Fitting a helical minibinder to a DUF2642 protein

How can a binder cover exposed nonpolar side chains while also accommodating the charges around them? That is the problem posed by this site on a DUF2642 domain-containing protein from Paenibacillus, where methionine and leucine lie among arginine, lysine and glutamate. All structures and binding outcomes here come from computation, and none has been measured.

Target sequence: MRSFLKPSRMTLMERLALHVKKDIALEAKDFSSEPGVLQKVGLHFIKVEEQYFIPGSLQEIVLLGTPPKHTGSNVVVRSTYRGNITGKILRTGTDFVELLIPTTEEDERDWVLIPYINVISIEKS

Starting binder, 92 residues: NKELDELKEAMGKVLEKIADGKLSPEEIQDKKDRINDILDIFYENIQNGEATEENLDIYVDAIAFIIKGDGKLPDEFYEEIYDLLLKFLKAQ

The two are predicted to dock like this:
Amino acid sequence: MRSFLKPSRMTLMERLALHVKKDIALEAKDFSSEPGVLQKVGLHFIKVEEQYFIPGSLQEIVLLGTPPKHTGSNVVVRSTYRGNITGKILRTGTDFVELLIPTTEEDERDWVLIPYINVISIEKS
Amino acid sequence: NKELDELKEAMGKVLEKIADGKLSPEEIQDKKDRINDILDIFYENIQNGEATEENLDIYVDAIAFIIKGDGKLPDEFYEEIYDLLLKFLKAQ
Repeated sequence: MRSFLKPSRMTLMERLALHVKKDIALEAKDFSSEPGVLQKVGLHFIKVEEQYFIPGSLQEIVLLGTPPKHTGSNVVVRSTYRGNITGKILRTGTDFVELLIPTTEEDERDWVLIPYINVISIEKS
Repeated sequence: NKELDELKEAMGKVLEKIADGKLSPEEIQDKKDRINDILDIFYENIQNGEATEENLDIYVDAIAFIIKGDGKLPDEFYEEIYDLLLKFLKAQ
């Protein structure tokens, strides 16, 4: 059964469009943004506050806000940038995976989108 | 959910009207599948209290983006999409 991946036809840009007017944070090599409001999603760029970014080139995008209560399977995502990431899968789009990742804080989880360029494998755990 | 299936069907008909024969059957089906994924998230967000009448425009704009990208739809189609989403929201 391959349903643990929770496949979706959405692109990363289409997924981000559903988070407009909410805060996000961006992670890349040698760069971490402050939280900022996602203002606009275009074909190639997003506007966060007054800056424009190319989401597919980032390592991950942290969605700030209330994460969904219903989650999928526990998975291990092997990444190119921070090794193995253990979390609960929410969906896999055409070019991204969406995860809830537990933090060291009790009851806190990071809600993240990871472009496939930064994903080596996804395994059910 | 029968009501969600009806919303998906109705939204597919709106897409077909907007396309006006200018998209291949494969392009139409691809856009329908992507719109249906948006509608699944819309339903989930209604159930968790995140989708409300006050923020319906986010979903209208996401659907319009799938249909036309950075382009704009004629105003009547934005209204038609909005009305379908609002009708479904009020039925929940």

Each trial mutates the current lead, meaning the best design so far, and is compared with it. The starting binder is the first lead. Residues belong to the binder unless identified as the target's.

Q: Trial 1 makes Ile41→Lys/Tyr59→Met. Ile41 in helix 2 rests against target Met10, Leu18 and Arg91, and Tyr59 in helix 3 also meets that leucine. Is the variant predicted to bind more or less avidly than the current lead?

A: Far less avidly, and no reliable bound arrangement emerges. Lysine may be unwelcome because it brings positive charge to a greasy patch beside an arginine, though losing the tyrosine ring could also matter.

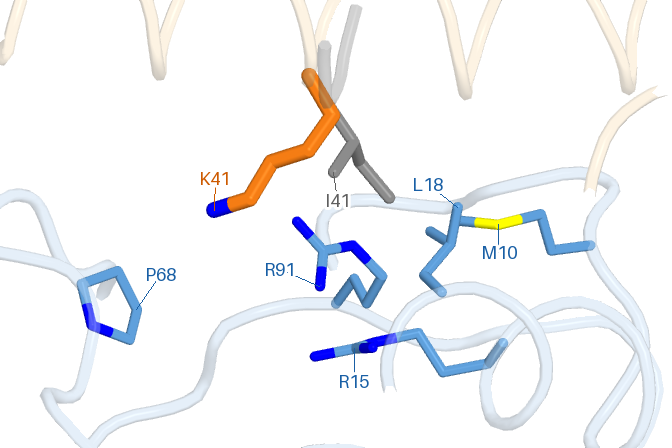
Ile41→Lys near target Met10, Arg15, Leu18, Pro68 and Arg91, with the old side chain gray, the new one orange and target residues blue. In every panel, a dashed line is a polar contact in that particular model; the text counts only contacts that most of the models share.

Q: Trial 2 makes Asp33→Glu/Ile41→Trp/Glu50→Thr. In helix 2, Asp33 touches target Arg9 and Ile41 touches target Met10, Leu18 and Arg91. Glu50, in a loop, forms a salt bridge with target Lys22. Do these mutations make the modelled association less stable?

A: Yes, much less stable, with no dependable placement of the binder. Tryptophan may be too bulky, and threonine cannot keep the salt bridge, but their effects are not separated here.

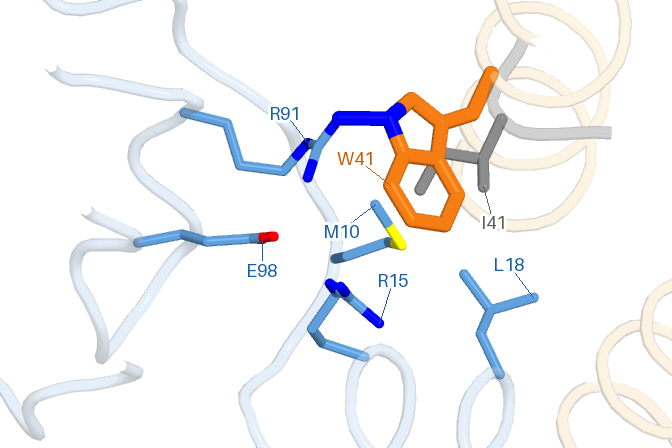
Ile41→Trp with target Met10, Arg15, Leu18, Arg91 and Glu98.

Q: Trial 3 makes Arg34→Leu in helix 2. The arginine lies against target Arg9 and pairs with target Glu14. If I order this variant, should I expect better or worse binding?

A: Better; predicted binding improves, and this becomes the current lead. Leu34 gives up the salt bridge but touches target Arg9 and Met10. Elsewhere, Asn48 gains contacts with target Thr66 and Pro67, including a hydrogen bond to the threonine's backbone, while Phe65 and Asp70 leave target Leu43. Covering the methionine and removing a positive charge beside target Arg9 may outweigh the losses.

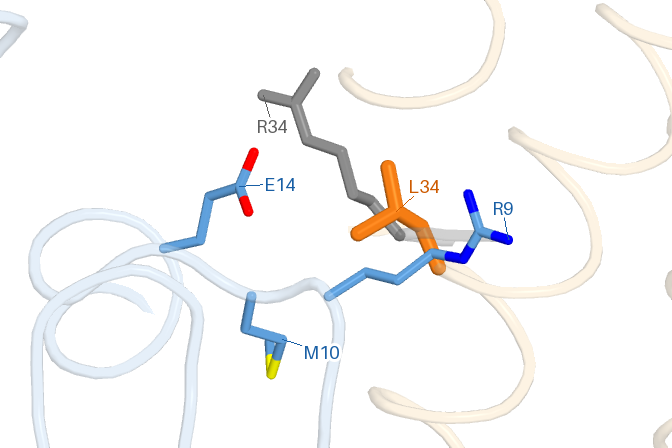
Arg34→Leu with target Arg9, Met10 and Glu14.

Q: For trial 4, say we engineer Ile58→Phe into helix 3, where isoleucine leans on target Leu18. Gain, loss or no real change in predicted binding?

A: A large loss, leaving the complex without a trustworthy structure. Both side chains are nonpolar, so the likely trouble is shape: a rigid aromatic ring may not fit between this helix and the target.

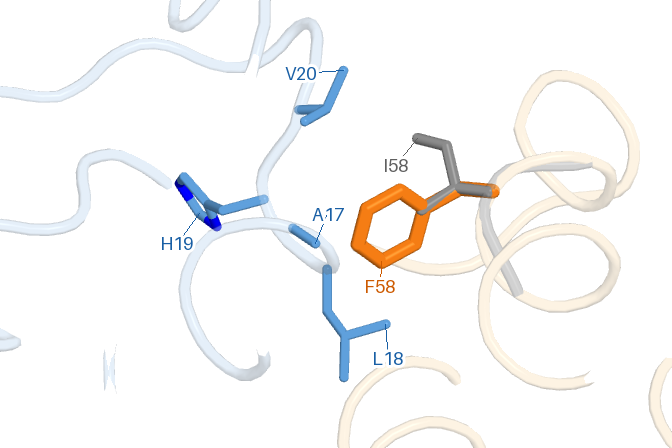
Ile58→Phe laid onto the earlier design's pose, with target Ala17, Leu18, His19 and Val20.

Q: Trial 5 changes a loop with Glu50→Arg/Ala51→Ile. Glu50 holds target Lys22 by a salt bridge and a backbone hydrogen bond, touches target Gly65, and hydrogen-bonds to the backbone of target Thr66. Ala51 only grazes the lysine. Is binding predicted to be more or less avid?

A: Far less avid, and the new contacts cannot be assigned. Reversing the charge probably turns attraction to the lysine into repulsion, and isoleucine may crowd the loop as well.

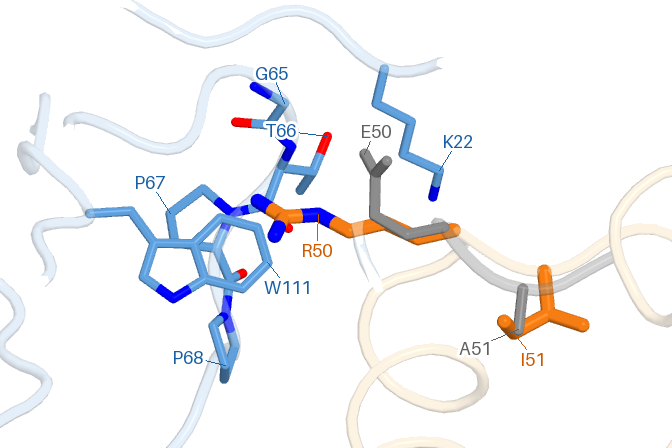
Glu50→Arg/Ala51→Ile laid onto the earlier design's pose, with target Lys22, Gly65, Thr66, Pro67, Pro68 and Trp111.

Q: Trial 6 makes Ile41→Val/Ile58→Val. In the current lead, Ile41 touches target Met10, Arg15, Leu18 and Arg91, while Ile58 meets the same leucine from helix 3. Does the computed association become less stable?

A: No, it becomes more stable, and both valines join Leu34 in the current lead. Val41 keeps target Met10 and Leu18 but no longer reaches the arginines. Val58, although smaller, touches target Val20 and Lys21 as well as Leu18. Trimming a carbon from each side chain may let the helices seat more comfortably, though neither mutation can be credited alone.

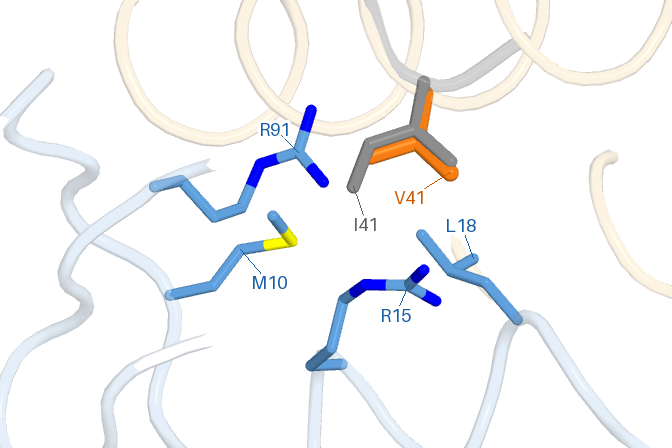
Ile41→Val with target Met10, Arg15, Leu18 and Arg91.

Q: Trial 7 makes Asn45→Asp/Val58→Ile. Asn45 in helix 2 just brushes target Leu18 and Trp111, and Val58 sits against target Leu18, Val20 and Lys21. Before I order it, is this variant predicted to bind better or worse?

A: Worse; predicted binding drops sharply. Ile58 keeps the valine's partners. Asp45 forms a salt bridge with target Lys22, while Glu50 loses its own. The two acids may compete for one lysine, and the larger side chain at position 58 may add to the cost.

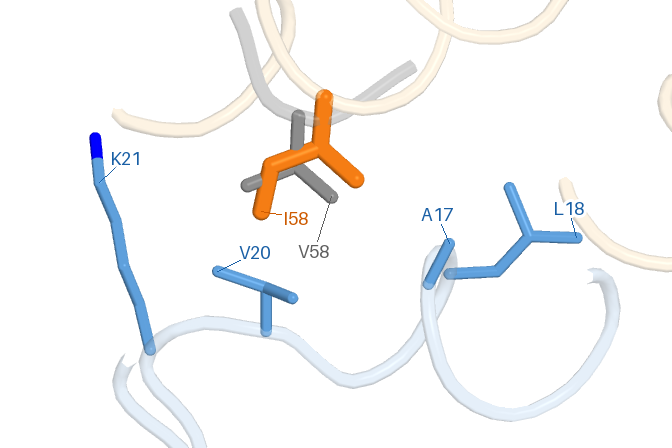
Val58→Ile with target Ala17, Leu18, Val20 and Lys21.

Q: Suppose we introduce Asp37→His in trial 8. From helix 2, Asp37 hydrogen-bonds to target Ser8 and the backbone of target Arg9, and touches target Met10. Is a gain, a loss or no real change in binding expected?

A: A large loss, with no convincing bound structure. A short carboxylate is well suited to accepting hydrogen bonds from a serine and the neighboring backbone. The larger, mostly neutral histidine probably cannot reproduce that geometry.

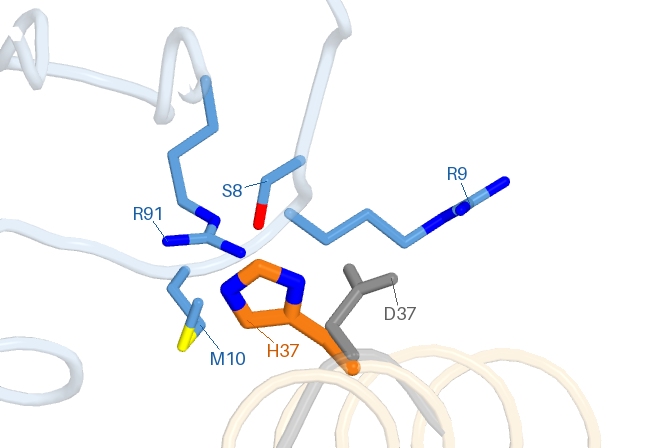
Asp37→His laid onto the earlier design's pose, with target Ser8, Arg9, Met10 and Arg91.

Q: Trial 9 makes Leu34→Arg/Ile38→Leu/Ile66→Val. In helix 2, Leu34 touches target Arg9, Met10 and Glu14, and Ile38 meets target Leu18. Ile66 in helix 3 scarcely reaches target Glu14. Does the modelled variant bind more or less avidly?

A: More avidly, and all three mutations pass into the current lead. Arg34 touches target Arg9 and restores the salt bridge to target Glu14, against which Val66 now rests. Leu38 stays on target Leu18, Ala62 settles onto target Ala17 and Leu18, and Glu50 adds a hydrogen bond to target Thr66. Since leucine outperforms arginine in trial 3, the gain may come from the other two mutations, or arginine may suit the altered surroundings better.

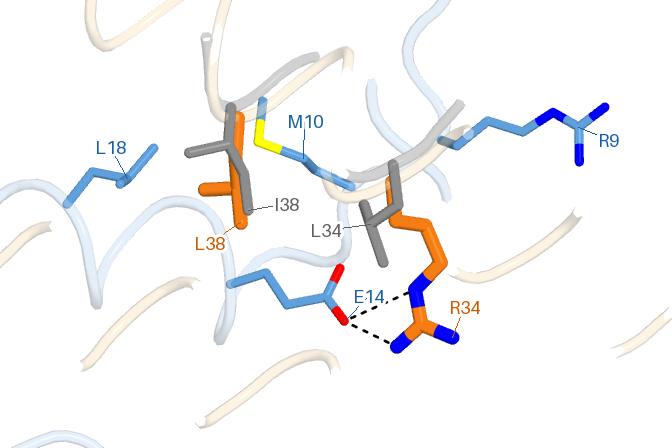
Leu34→Arg/Ile38→Leu with target Arg9, Met10, Glu14 and Leu18.

Q: Trial 10 makes Val58→Gln, replacing the helix 3 side chain that nestles among target Leu18, Val20 and Lys21. Is the association predicted to become less stable?

A: Yes, it is less stable. Gln58 retains only target Lys21, and neighboring Asp57 loses its salt bridge to that lysine. A longer side chain with a polar tip seems a poor substitute for compact hydrocarbon against the target's leucine and valine.

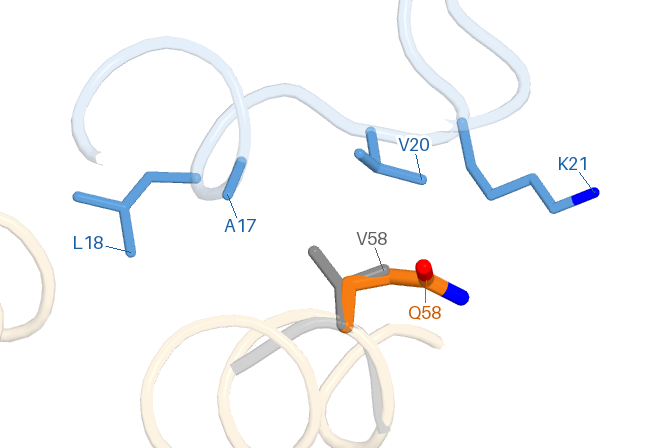
Val58→Gln with target Ala17, Leu18, Val20 and Lys21.

Q: Trial 11 makes Asp33→Glu/Phe65→Leu/Val66→Ala. Asp33 now has a salt bridge with target Arg9. In helix 3, Phe65 spans the target's Met13, Glu14, Val41, Gly42 and Leu43, and Val66 touches the same glutamate. I am considering ordering this one: is its predicted binding better or worse?

A: Worse; computed binding drops. Glu33 keeps the salt bridge and Arg34 gains a hydrogen bond to the backbone of target Arg9, but neither Leu65 nor Ala66 holds a lasting contact. Ala62 comes off the target, and Asp70 loses its hydrogen bond to the backbone of target Leu43. Shrinking two adjacent side chains probably loosens this end of helix 3.

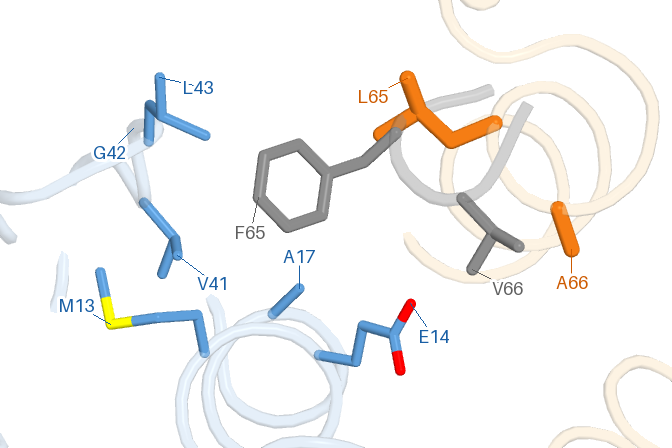
Phe65→Leu/Val66→Ala with target Met13, Glu14, Ala17, Val41, Gly42 and Leu43.

Q: Say we build Val41→Ile/Phe65→Leu for trial 12. The binder's Val41 covers target Met10 and Leu18, while Phe65 links the target's Met13 and Glu14 with its Val41, Gly42 and Leu43. Gain, loss or no real change in modelled binding?

A: Loss. Ile41 adds target Arg15 and Arg91, while Leu65 keeps only target Glu14, Gly42 and Leu43. Asn48 loses target Pro67 and its hydrogen bond to target Thr66, and Glu50 loses its backbone hydrogen bond to target Lys22. Isoleucine may shift helix 2 while leucine covers less surface than the ring, so either could be responsible.

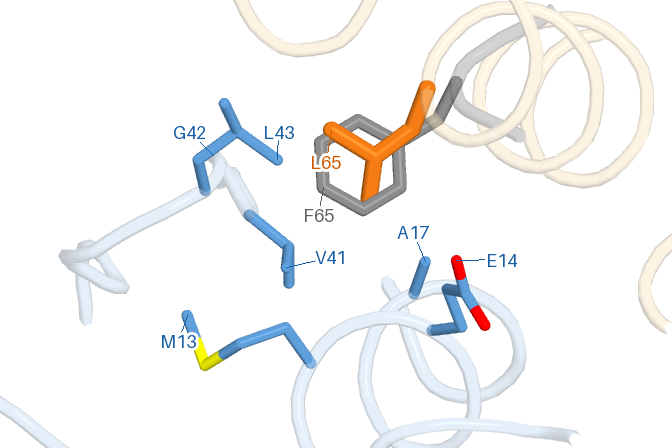
Phe65→Leu with target Met13, Glu14, Ala17, Val41, Gly42 and Leu43.

Q: Trial 13 makes Asp83→Lys in helix 4, where the aspartate has no persistent partner on the target. Should we expect the variant to bind more or less avidly?

A: About equally avidly, so the current lead stays. Lys83 finds no partner either, which probably explains why even a charge reversal matters so little.

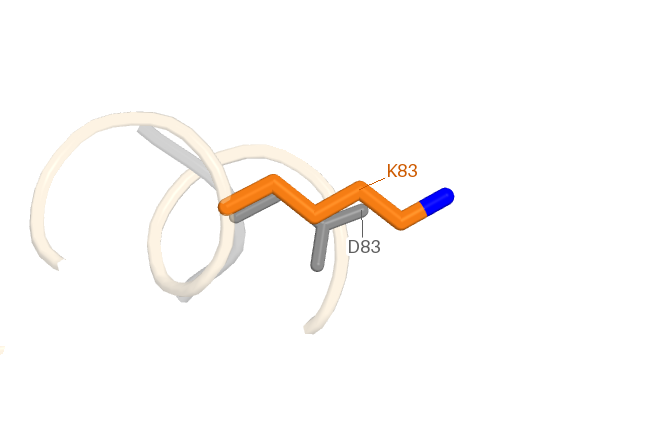
Asp83→Lys, with no target residue near enough to be drawn.

Q: Trial 14 makes Asp33→Glu alone. This helix 2 aspartate lies against target Arg9 and pairs with its charge. Does the mutation destabilize the predicted association?

A: No, stability is about the same, and the current lead keeps Asp33. Glu33 makes the same contacts, perhaps because the flexible arginine accommodates either length. This suggests that the loss in trial 11 comes from the helix 3 mutations.

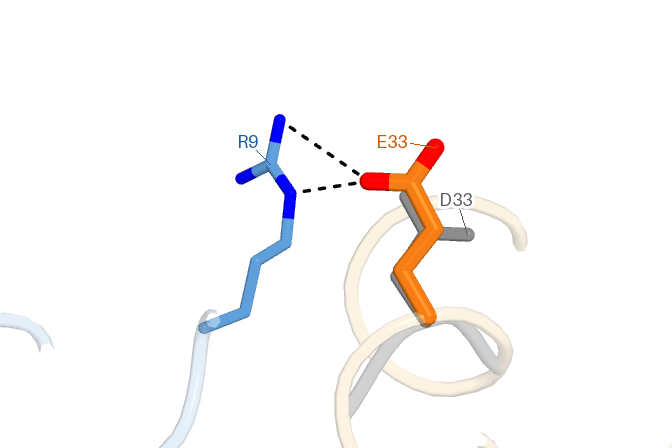
Asp33→Glu with target Arg9.

Q: Trial 15 makes Val41→Phe/Val58→Phe/Val66→Asn. The binder's Val41 touches target Met10 and Leu18, Val58 touches target Leu18, Val20 and Lys21, and Val66 touches target Glu14. Were I to order it, would better or worse binding be expected?

A: Far worse; predicted binding falls steeply, and the binder cannot be placed with any certainty. Two rings probably overcrowd the area around target Leu18, in keeping with trial 4. The polar asparagine's contribution is unknown.

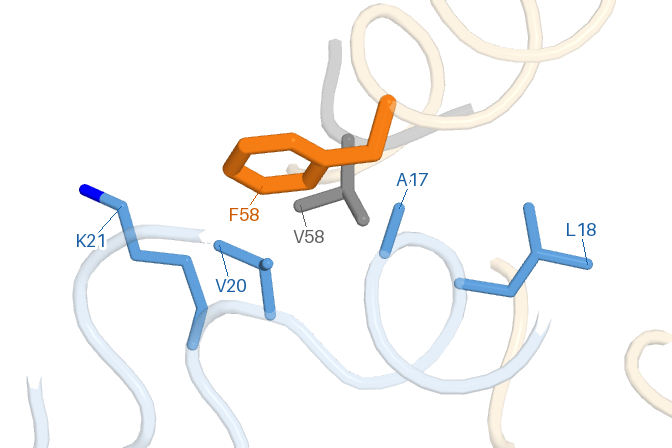
Val58→Phe with target Ala17, Leu18, Val20 and Lys21.

Q: In trial 16, say we engineer Asp37→Gln/Asn55→Trp. Asp37 hydrogen-bonds to target Ser8 and Arg9 and touches target Met10, while the loop residue Asn55 makes only glancing contact with target Lys22. Gain, loss or no real change in computed binding?

A: A large loss, with no clear docking arrangement. Like histidine, glutamine lacks aspartate's short reach and negative charge, which may be enough to explain the result. The bulky tryptophan could also interfere.

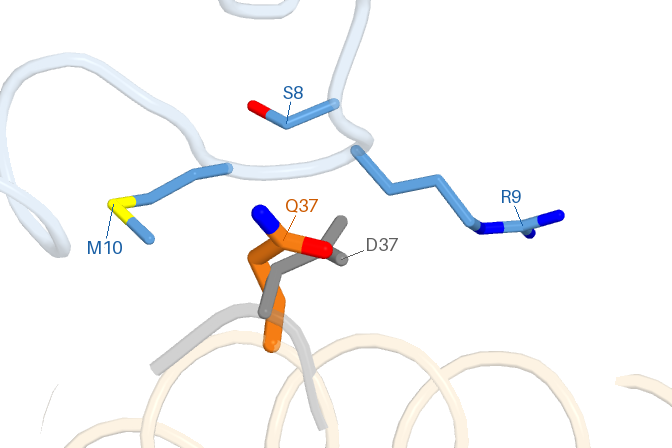
Asp37→Gln with target Ser8, Arg9 and Met10.

Q: Trial 17 makes Asp30→Glu/Asp70→Phe. Asp30 in helix 2 forms a salt bridge with target Arg9. Asp70, in a loop, touches target Gly42 and Leu43 and hydrogen-bonds to the latter's backbone. Is more or less avid binding predicted?

A: Less avid. Glu30 has no consistent contact, and Phe70 touches target Leu43 without the hydrogen bond. Ala62 also loses target Ala17 and Leu18, and Phe65 loses target Met13. The added ring apparently fails to repay the lost polar interactions, though the cost cannot be divided between the mutations.

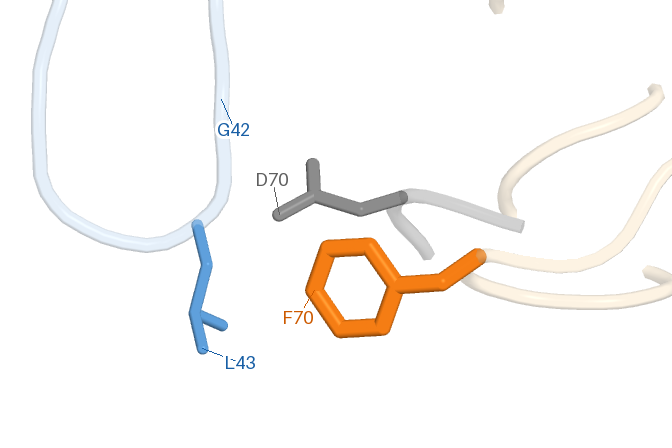
Asp70→Phe with target Gly42 and Leu43.

The best design overall is the one from trial 9, which is predicted to bind far better than the start. It carries Ile38→Leu/Ile41→Val/Ile58→Val/Ile66→Val, with position 34 back at its original arginine.

Final sequence: NKELDELKEAMGKVLEKIADGKLSPEEIQDKKDRINDLLDVFYENIQNGEATEENLDVYVDAIAFVIKGDGKLPDEFYEEIYDLLLKFLKAQ

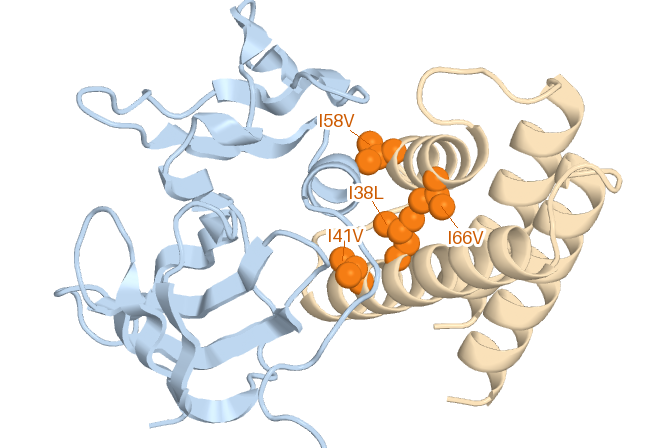
The whole final complex, with the target pale blue, the binder pale orange and side chains that differ from the start shown as orange spheres.

The predictions favor a closely fitted nonpolar center, with binder Leu38, Val41, Val58, Tyr59 and Ala62 gathered around target Leu18 and the neighboring Met10. Valine at both 41 and 58 is the best combination tried, and variants with aromatic, polar or charged residues at either position all fare worse. Farther along helix 3, the favored design keeps the broad ring of Phe65 beside Val66, so smaller is not better everywhere.

Around that center, the predictions favor well-matched polar partners, most clearly Asp37 against target Ser8 and the backbone of target Arg9. The best design also pairs Asp30 and Asp33 with target Arg9, Arg34 with target Glu14, Glu44 with target Arg91, Glu50 with target Lys22 and Asp57 with target Lys21, while Asn48 and Asp70 hydrogen-bond to the target's backbone. Position 33 accepts either acid, and position 34 can accommodate leucine. The modelled results argue against crowding the center or replacing Asp37 and, less directly because those mutations come in groups, against shrinking Phe65 or disturbing the polar contacts of Asp30, Glu50 and Asp70.